# Tuning a nanobody against an NTF2 domain

The target is an NTF2 domain-containing protein from the Pentapetalae plants.

Target sequence: MDPDAVAKAFVEHYYSTFDANRSGLANLYRESSMMTFEGQKGSQGIVAKLTSLPFQQCKHSITTVDCQPTGPAGGMLVFVSGNLQLVGEQRALKFSQTFHLMSTLQGDVYVLNDIYRLNHA

Starting nanobody: QVQLVESGGGLVQAGGSLRLSCAASGRTDDIIVMGWFRQAPGKERDIVAAILGISGEAYYADSVKGRFTISRDNAKNTVYLQMNSLKPEDTAVYYCNAVSLGSILRPGAGSWGQGTQVTVSS

In silico complex, binder last:
Amino acid sequence: MDPDAVAKAFVEHYYSTFDANRSGLANLYRESSMMTFEGQKGSQGIVAKLTSLPFQQCKHSITTVDCQPTGPAGGMLVFVSGNLQLVGEQRALKFSQTFHLMSTLQGDVYVLNDIYRLNHA
Amino acid sequence: QVQLVESGGGLVQAGGSLRLSCAASGRTDDIIVMGWFRQAPGKERDIVAAILGISGEAYYADSVKGRFTISRDNAKNTVYLQMNSLKPEDTAVYYCNAVSLGSILRPGAGSWGQGTQVTVSS
Repeated sequence: MDPDAVAKAFVEHYYSTFDANRSGLANLYRESSMMTFEGQKGSQGIVAKLTSLPFQQCKHSITTVDCQPTGPAGGMLVFVSGNLQLVGEQRALKFSQTFHLMSTLQGDVYVLNDIYRLNHA
Repeated sequence: QVQLVESGGGLVQAGGSLRLSCAASGRTDDIIVMGWFRQAPGKERDIVAAILGISGEAYYADSVKGRFTISRDNAKNTVYLQMNSLKPEDTAVYYCNAVSLGSILRPGAGSWGQGTQVTVSS
């Protein structure tokens, strides 16, 4: 399958799950995973962090997806930009997110590194 | 865990049309993208088209843009490839592929159909 199609399929699945039920993202994170959310780093309880965010329902709309392989180990770097619409808010926020996707030894995909940013300009 | 059954191949004259079908069964809830590949004798298996599982956004190889259309019927778990304005260069075995979320980084990943022959005569 074309890497660009694979990256876009991952991205649409990620945000569909995020927007519908964030706890469904648990299978994508491992103890080795690290997330930086608006400049705050954490490696424990990433999904719990996402579910505790101070906004209720939201909708991610994707503008761009870029991807690159990250070496012979078969990882993929994915960069996303788009808009985040919070329910009850008139204006959408711009966001970007970078994923470093890796496979476990069992061949399952997970997010090793994750950087999420709300862009204000 | 996912079974793919292709149909619709055959012999057609240049300029003609065919519609391929790929029915998915089994564990289909993890499929995030489906696509069509083709392999001419002595050549590599090349992507033809792909369709995303949620949005239905479609991607095409340059050689088929404007002539082929991929579509999906979610109720039937079936993906179609409408092939119009066929050329002798389109002659190949056409394979359906379905990729699950967990396997997206594995080479040659996903489930494959048995293939269906398309032959375009001049």

Numbering runs sequentially along each chain, and residues are the nanobody's unless marked as the target's. All structures and binding effects here are predicted, not measured.

The nanobody sits against the target's first helix. In CDR2, Gly53, Ile54 and Ser55 hydrogen-bond to target Glu12. Val33, Phe37 and their neighbours surround target Met1, while CDR3 lays Leu101, Ile104 and Leu105 across a hydrophobic patch around target Phe10 and Val109. Each variant is compared with the template, the best design so far.

## 1. Positions 52 and 57

Problem: Leu52 rests against target Lys8, Ala9 and Glu12, and Glu57 grazes that lysine. What happens with phenylalanine in place of Leu52 and aspartate in place of Glu57?

Solution: The variant is far inferior by the score. No reliable pose emerges, so contacts cannot explain why.

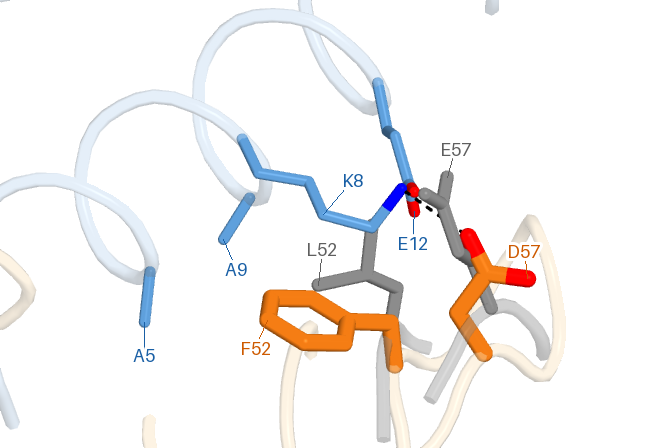
Phe52 and Asp57 (orange) replace the old side chains (gray) near target Ala5, Lys8, Ala9 and Glu12 (blue). The close-ups each come from a single predicted structure, whose polar contacts are dashed; the text goes by what most predictions agree on, which may be fewer bonds.

## 2. Positions 54 and 106

Problem: Ile54 lies against target Glu12, and Arg106 against target Gly107. What about arginine in place of Ile54 and leucine in place of Arg106?

Solution: By the score, this pair is far inferior. Arginine might seem a natural partner for glutamate, but the model finds no convincing complex.

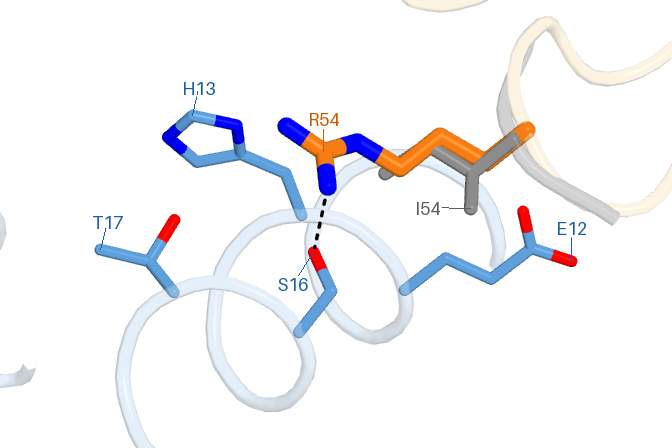
Arginine in place of Ile54, near target Glu12, His13 and Ser16.

## 3. Positions 32 and 59

Problem: Ile32 touches target Ala9, while Tyr59 meets target Ala5 and hydrogen-bonds to target Lys8. How does leucine in place of each fare?

Solution: The variant is superior and becomes the template. Leu32 reaches target His13 and Leu59 meets target Asp4, although Gly102 loses its backbone bond to target Val109. The leucines may fit the helix better, but neither can be credited alone.

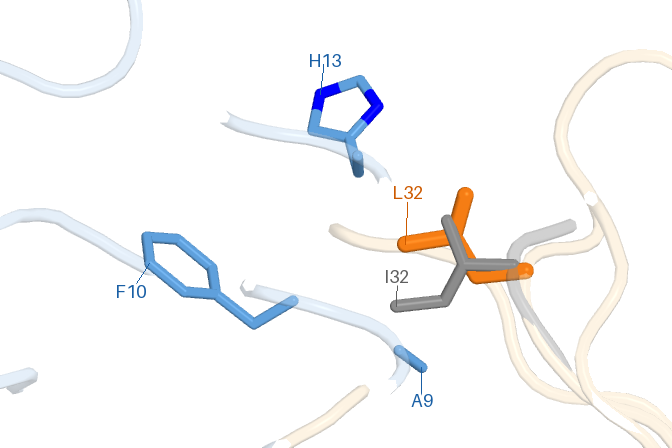
Leucine in place of Ile32, near target Ala9, Phe10 and His13.

## 4. Positions 52 and 102

Problem: Leu52 covers target Lys8, Ala9 and Glu12, and Gly102 skims target Asp108 and its neighbours. What follows from lysine in place of Leu52 and asparagine in place of Gly102?

Solution: The result is far inferior, with no dependable pose. A positive charge beside target Lys8 may be unwelcome.

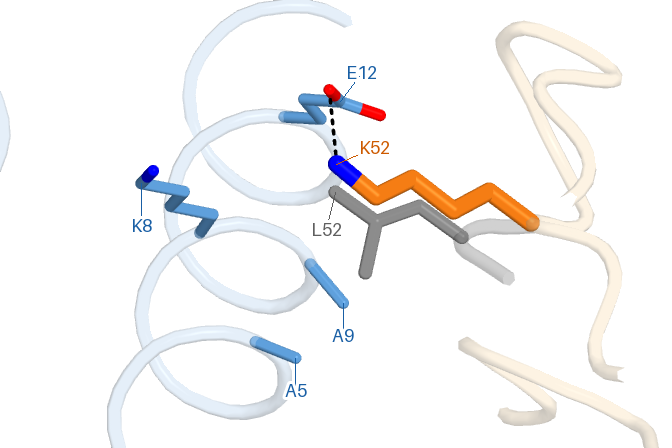
Lysine in place of Leu52, near target Lys8, Ala9 and Glu12.

## 5. Positions 32 and 50

Problem: Leu32 contacts target His13, and Ala50 only brushes target Met1 and Ala5. What about phenylalanine in place of Leu32 and tyrosine in place of Ala50?

Solution: This variant scores as far inferior. Its placement is uncertain, so crowding by the new rings is only a guess.

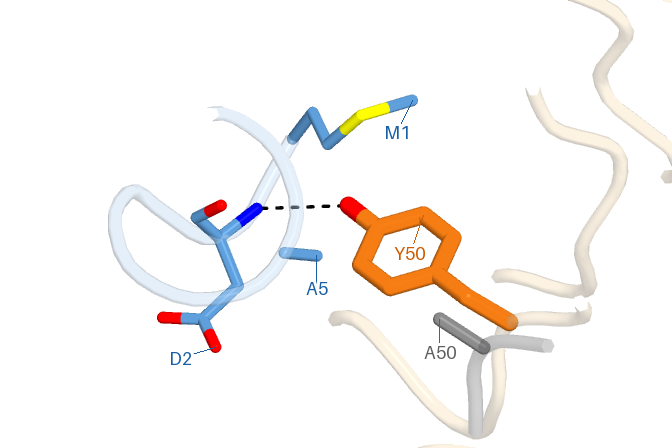
Tyrosine in place of Ala50, near target Met1, Asp2 and Ala5.

## 6. Positions 33 and 53

Problem: Val33 sits against target Met1 and Ala9, and Gly53's backbone bonds to target Glu12. How do threonine in place of Val33 and leucine in place of Gly53 compare?

Solution: They are inferior by the score. Both new residues hardly reach those partners, and Phe37 leaves target Met1. Thinner hydrophobic packing and the lost hydrogen bond could both contribute.

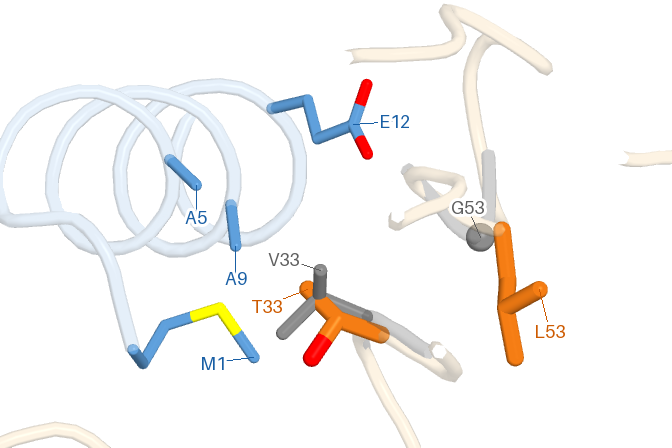
Substitutions to Thr33 and Leu53, near target Met1, Ala9 and Glu12.

## 7. Positions 33 and 54

Problem: Val33 touches target Met1 and Ala9, and Ile54 holds target Glu12. What comes of isoleucine in place of Val33 and lysine in place of Ile54?

Solution: The variant is inferior. Ile33 adds target Ala5 and Lys54 adds target Ser16, while Val99 loses target Met1. These contacts do not clearly explain the decline.

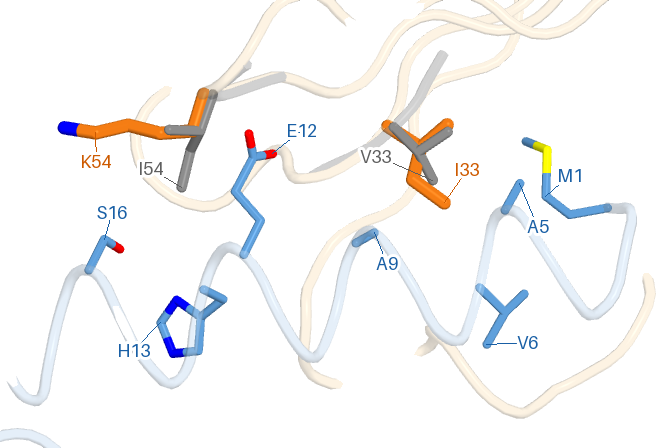
Substitutions to Ile33 and Lys54, near target Met1, Ala5, Glu12 and Ser16.

## 8. Positions 52 and 105

Problem: Leu52 lies on the target's first helix, and Leu105 nestles among target Met76, Leu101, Met102 and Val109. What about lysine in place of Leu52 and glycine in place of Leu105?

Solution: The score rates it far inferior, and no trustworthy pose appears. Removing two hydrophobic side chains probably strips support from both loops.

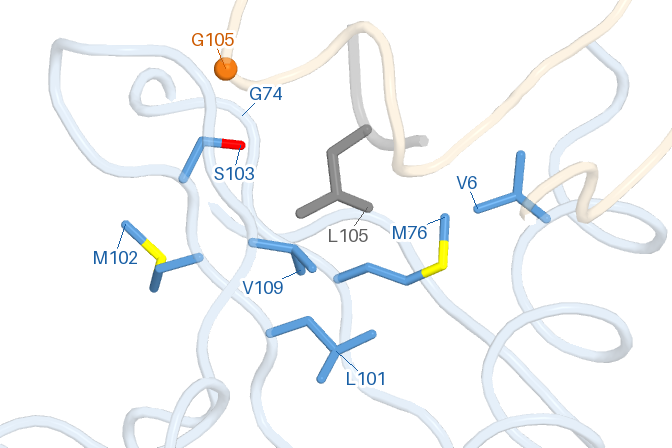
Glycine in place of Leu105, laid onto the template's pose near target Met76, Leu101, Met102 and Val109.

## 9. Positions 55 and 59

Problem: Ser55 bonds to target Glu12 through backbone and side chain, and Leu59 touches target Asp4. What happens with aspartate in place of Ser55 and valine in place of Leu59?

Solution: This pair proves far inferior, without a settled pose. Aspartate plausibly repels the glutamate that serine's hydroxyl held.

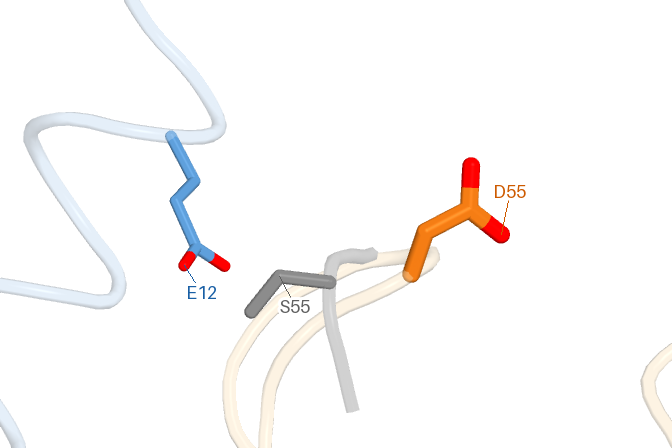
Aspartate in place of Ser55, near target Glu12.

## 10. Positions 97 and 105

Problem: Asn97 now grazes target Met1, while Leu105 contacts target Met76, Leu101, Met102 and Val109. How do glutamine in place of Asn97 and tyrosine in place of Leu105 fare?

Solution: They are far inferior by the score. Gln97 bonds to the backbone of target Met1, but Tyr105 contacts only target Gly74 and Met76, and Glu57 sits near the like-charged target Glu12. The ring may not fit leucine's niche.

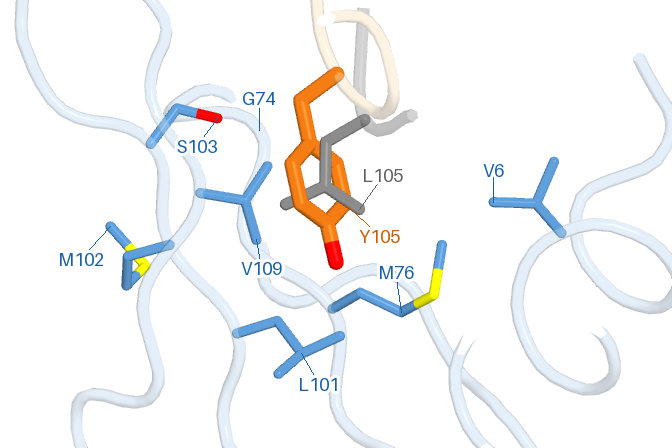
Tyrosine in place of Leu105, near target Gly74, Met76 and Val109.

## 11. Positions 52 and 104

Problem: Leu52 meets target Lys8, Ala9 and Glu12, and Ile104 meets target Val6, Phe10 and Val109. What about tyrosine in place of Leu52 and valine in place of Ile104?

Solution: The score is about level, so the template stays. Tyr52 adds target Ala5, while Val104 keeps only target Val6. Gain and loss may cancel, and position 52 can evidently accommodate a ring.

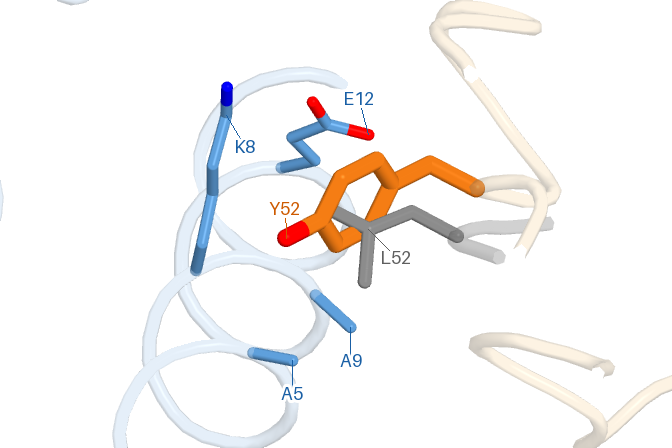
Tyrosine in place of Leu52, near target Ala5, Lys8, Ala9 and Glu12.

## 12. Positions 53 and 59

Problem: Gly53 bonds to target Glu12, and Leu59 touches target Asp4. What follows from lysine in place of Gly53 and tyrosine in place of Leu59?

Solution: The variant roughly ties and is not kept. Lys53 scarcely reaches target Glu12, but Tyr59 covers target Asp4 and Ala5, and Gly102 regains its bond to target Val109, perhaps compensating.

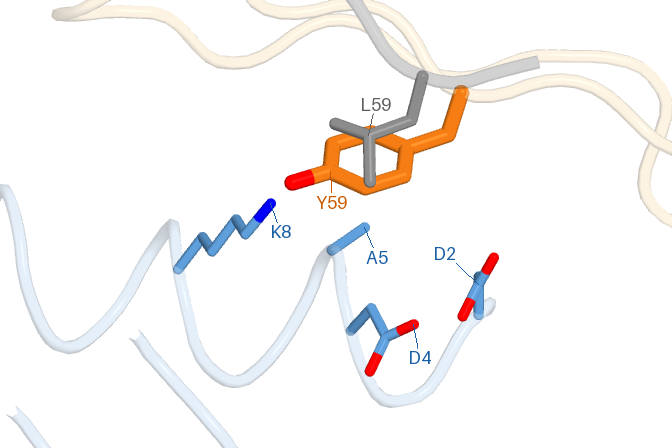
Tyrosine in place of Leu59, near target Asp4, Ala5 and Lys8.

## 13. Positions 53 and 54

Problem: Both backbones here hydrogen-bond to target Glu12. What happens with arginine in place of Gly53 and leucine in place of Ile54?

Solution: The score is essentially unchanged, and the template stays. Leu54 keeps its bond while Arg53 makes none. Extra CDR3 packing against target Ala9 and Phe10 may offset the loss.

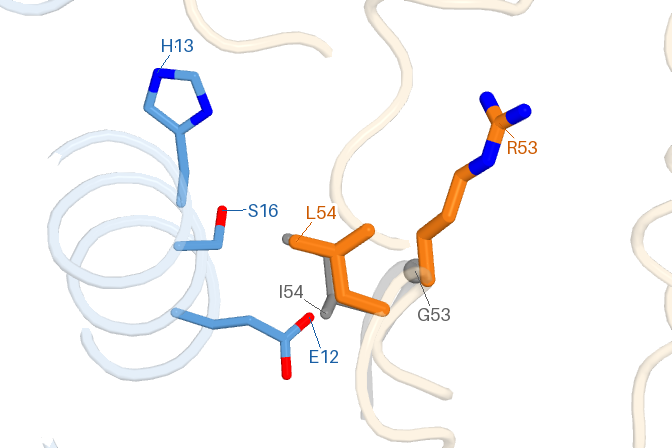
Substitutions to Arg53 and Leu54, near target Glu12, His13 and Ser16.

## 14. Positions 102 and 104

Problem: Gly102 skims target Gly107, Asp108 and Val109, while Ile104 contacts target Val6, Phe10 and Val109. What about lysine in place of Gly102 and leucine in place of Ile104?

Solution: Superior by the score, this variant becomes the template. Lys102 forms a salt bridge with target Asp108 and bonds to the backbone of target Gln106. Leu104 retains target Val6 and Phe10. The charge pair is a likely contributor, though the substitutions are not tested separately.

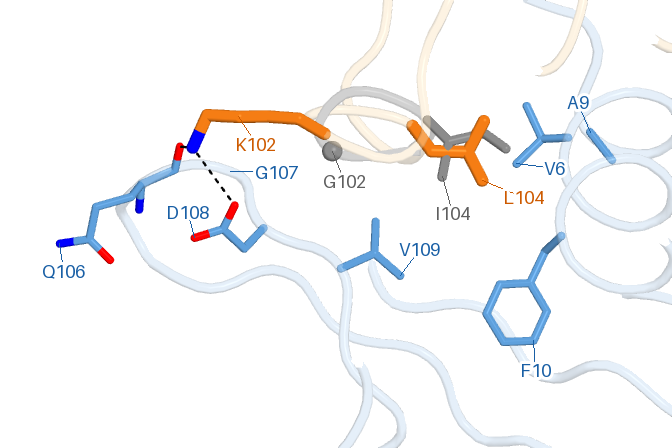
Substitutions to Lys102 and Leu104, near target Val6, Phe10, Gln106 and Asp108.

## 15. Positions 35 and 52

Problem: Gly35 lightly touches target Met1, and Leu52 covers target Lys8, Ala9 and Glu12. How do leucine in place of Gly35 and arginine in place of Leu52 compare?

Solution: They are far inferior, and the pose is unresolved. Either bulk at 35 or charge at 52 could be responsible.

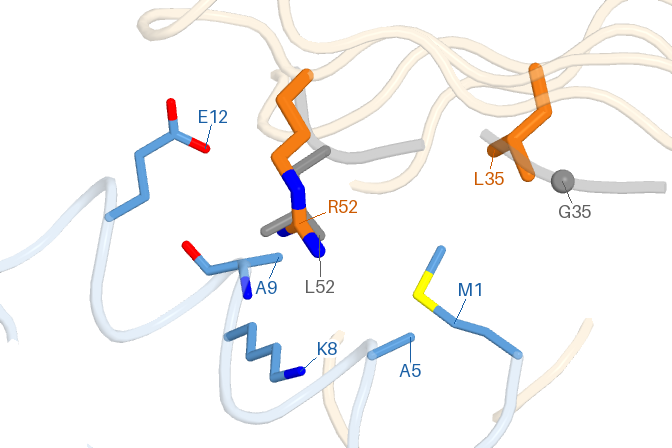
Substitutions to Leu35 and Arg52, near target Met1, Lys8 and Glu12.

## 16. Positions 57 and 101

Problem: In this template, Glu57 forms a salt bridge with target Lys8, and Leu101 touches target His13 and Leu28. What comes of arginine in place of Glu57 and tyrosine in place of Leu101?

Solution: By the score, the variant is far inferior. Tyr101 gains packing and a hydrogen bond to target His13, but Arg57 faces target Lys8, and Gly53 and Ile54 lose their bonds to target Glu12. Repulsion may unseat CDR2.

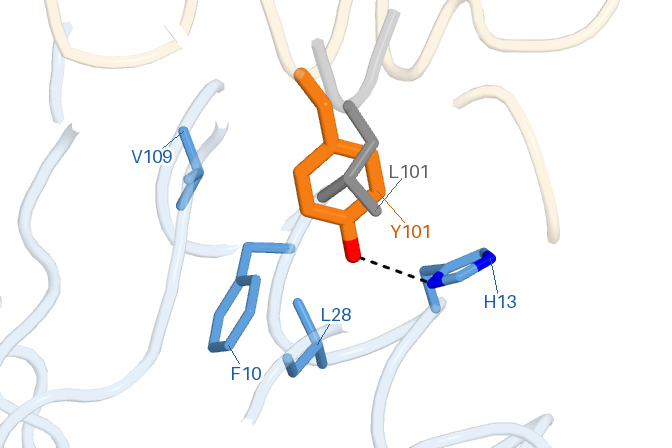
Tyrosine in place of Leu101, near target Phe10, His13, Leu28 and Val109.

## 17. Positions 103 and 106

Problem: Ser103 brushes target Gly107, and Arg106 now bonds to the backbone of target Leu105. What happens with glycine in place of Ser103 and threonine in place of Arg106?

Solution: The pair is superior and is carried forward. Gly103 makes a backbone-to-backbone hydrogen bond with target Gly107, while Thr106 only grazes the target. Glycine's flexibility may permit the new bond, though its share of the gain is unknown.

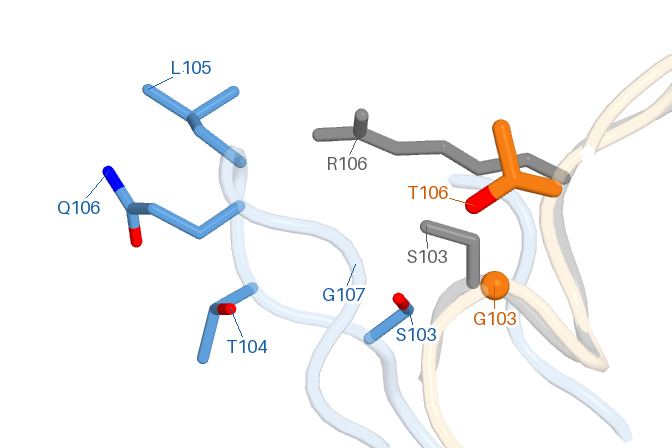
Substitutions to Gly103 and Thr106, near target Ser103, Leu105 and Gly107.

## 18. Positions 52 and 59

Problem: Leu52 rests on target Lys8, Ala9 and Glu12, and Leu59 on target Asp4 and Ala5. What about arginine in place of Leu52 and valine in place of Leu59?

Solution: The variant is far inferior. Arg52 forms a salt bridge with target Glu12, but Ile54 loses its bond there, Val59 finds no steady partner, and Phe37 leaves target Met1. One charge pair apparently cannot repay those losses.

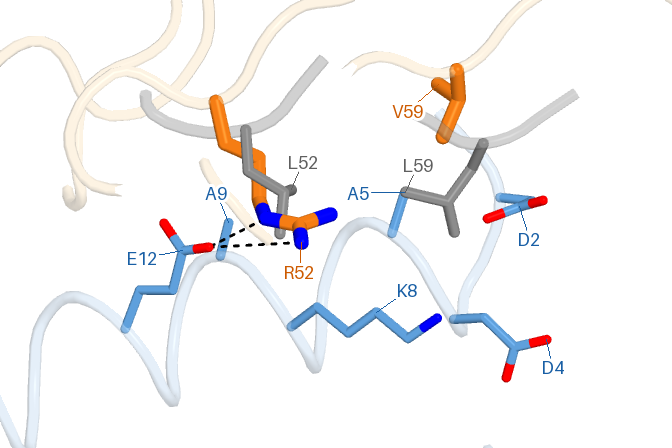
Substitutions to Arg52 and Val59, near target Asp4, Ala5, Lys8 and Glu12.

## What this target wants

The best design is variant 17, far superior to the start by the score and with a confidently predicted interface. It carries Leu32, Leu59, Lys102, Gly103, Leu104 and Thr106.

Final sequence: QVQLVESGGGLVQAGGSLRLSCAASGRTDDILVMGWFRQAPGKERDIVAAILGISGEALYADSVKGRFTISRDNAKNTVYLQMNSLKPEDTAVYYCNAVSLKGLLTPGAGSWGQGTQVTVSS

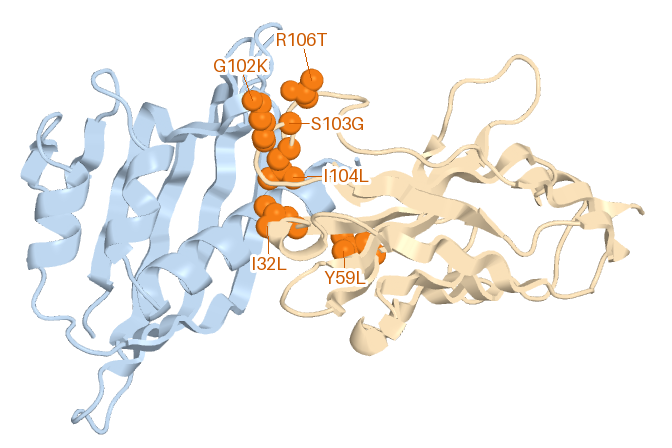
The final complex, with the target pale blue, the nanobody pale orange and the substituted side chains as orange spheres.

Along the target's first helix, the predictions favor hydrogen bonds from residues 53 to 55 to target Glu12, including one from Ser55's hydroxyl. They also favor an uncharged packing residue at 52, glutamate at 57 facing target Lys8, and leucines at 32 and 59. Val33 and Phe37 give target Met1 hydrophobic cover.

In CDR3, they favor leucines at 101, 104 and 105 on the hydrophobic patch, lysine at 102 opposite target Asp108, and glycine at 103 against the backbone of target Gly107.

Because substitutions come in pairs, the warnings are inferences. The predictions disfavor positive charge at 52, 54 or 57, aspartate at 55, valine at 59, and glycine or tyrosine at 105. Added contacts seem to count for little when they come at the cost of both the established packing and the grip on target Glu12.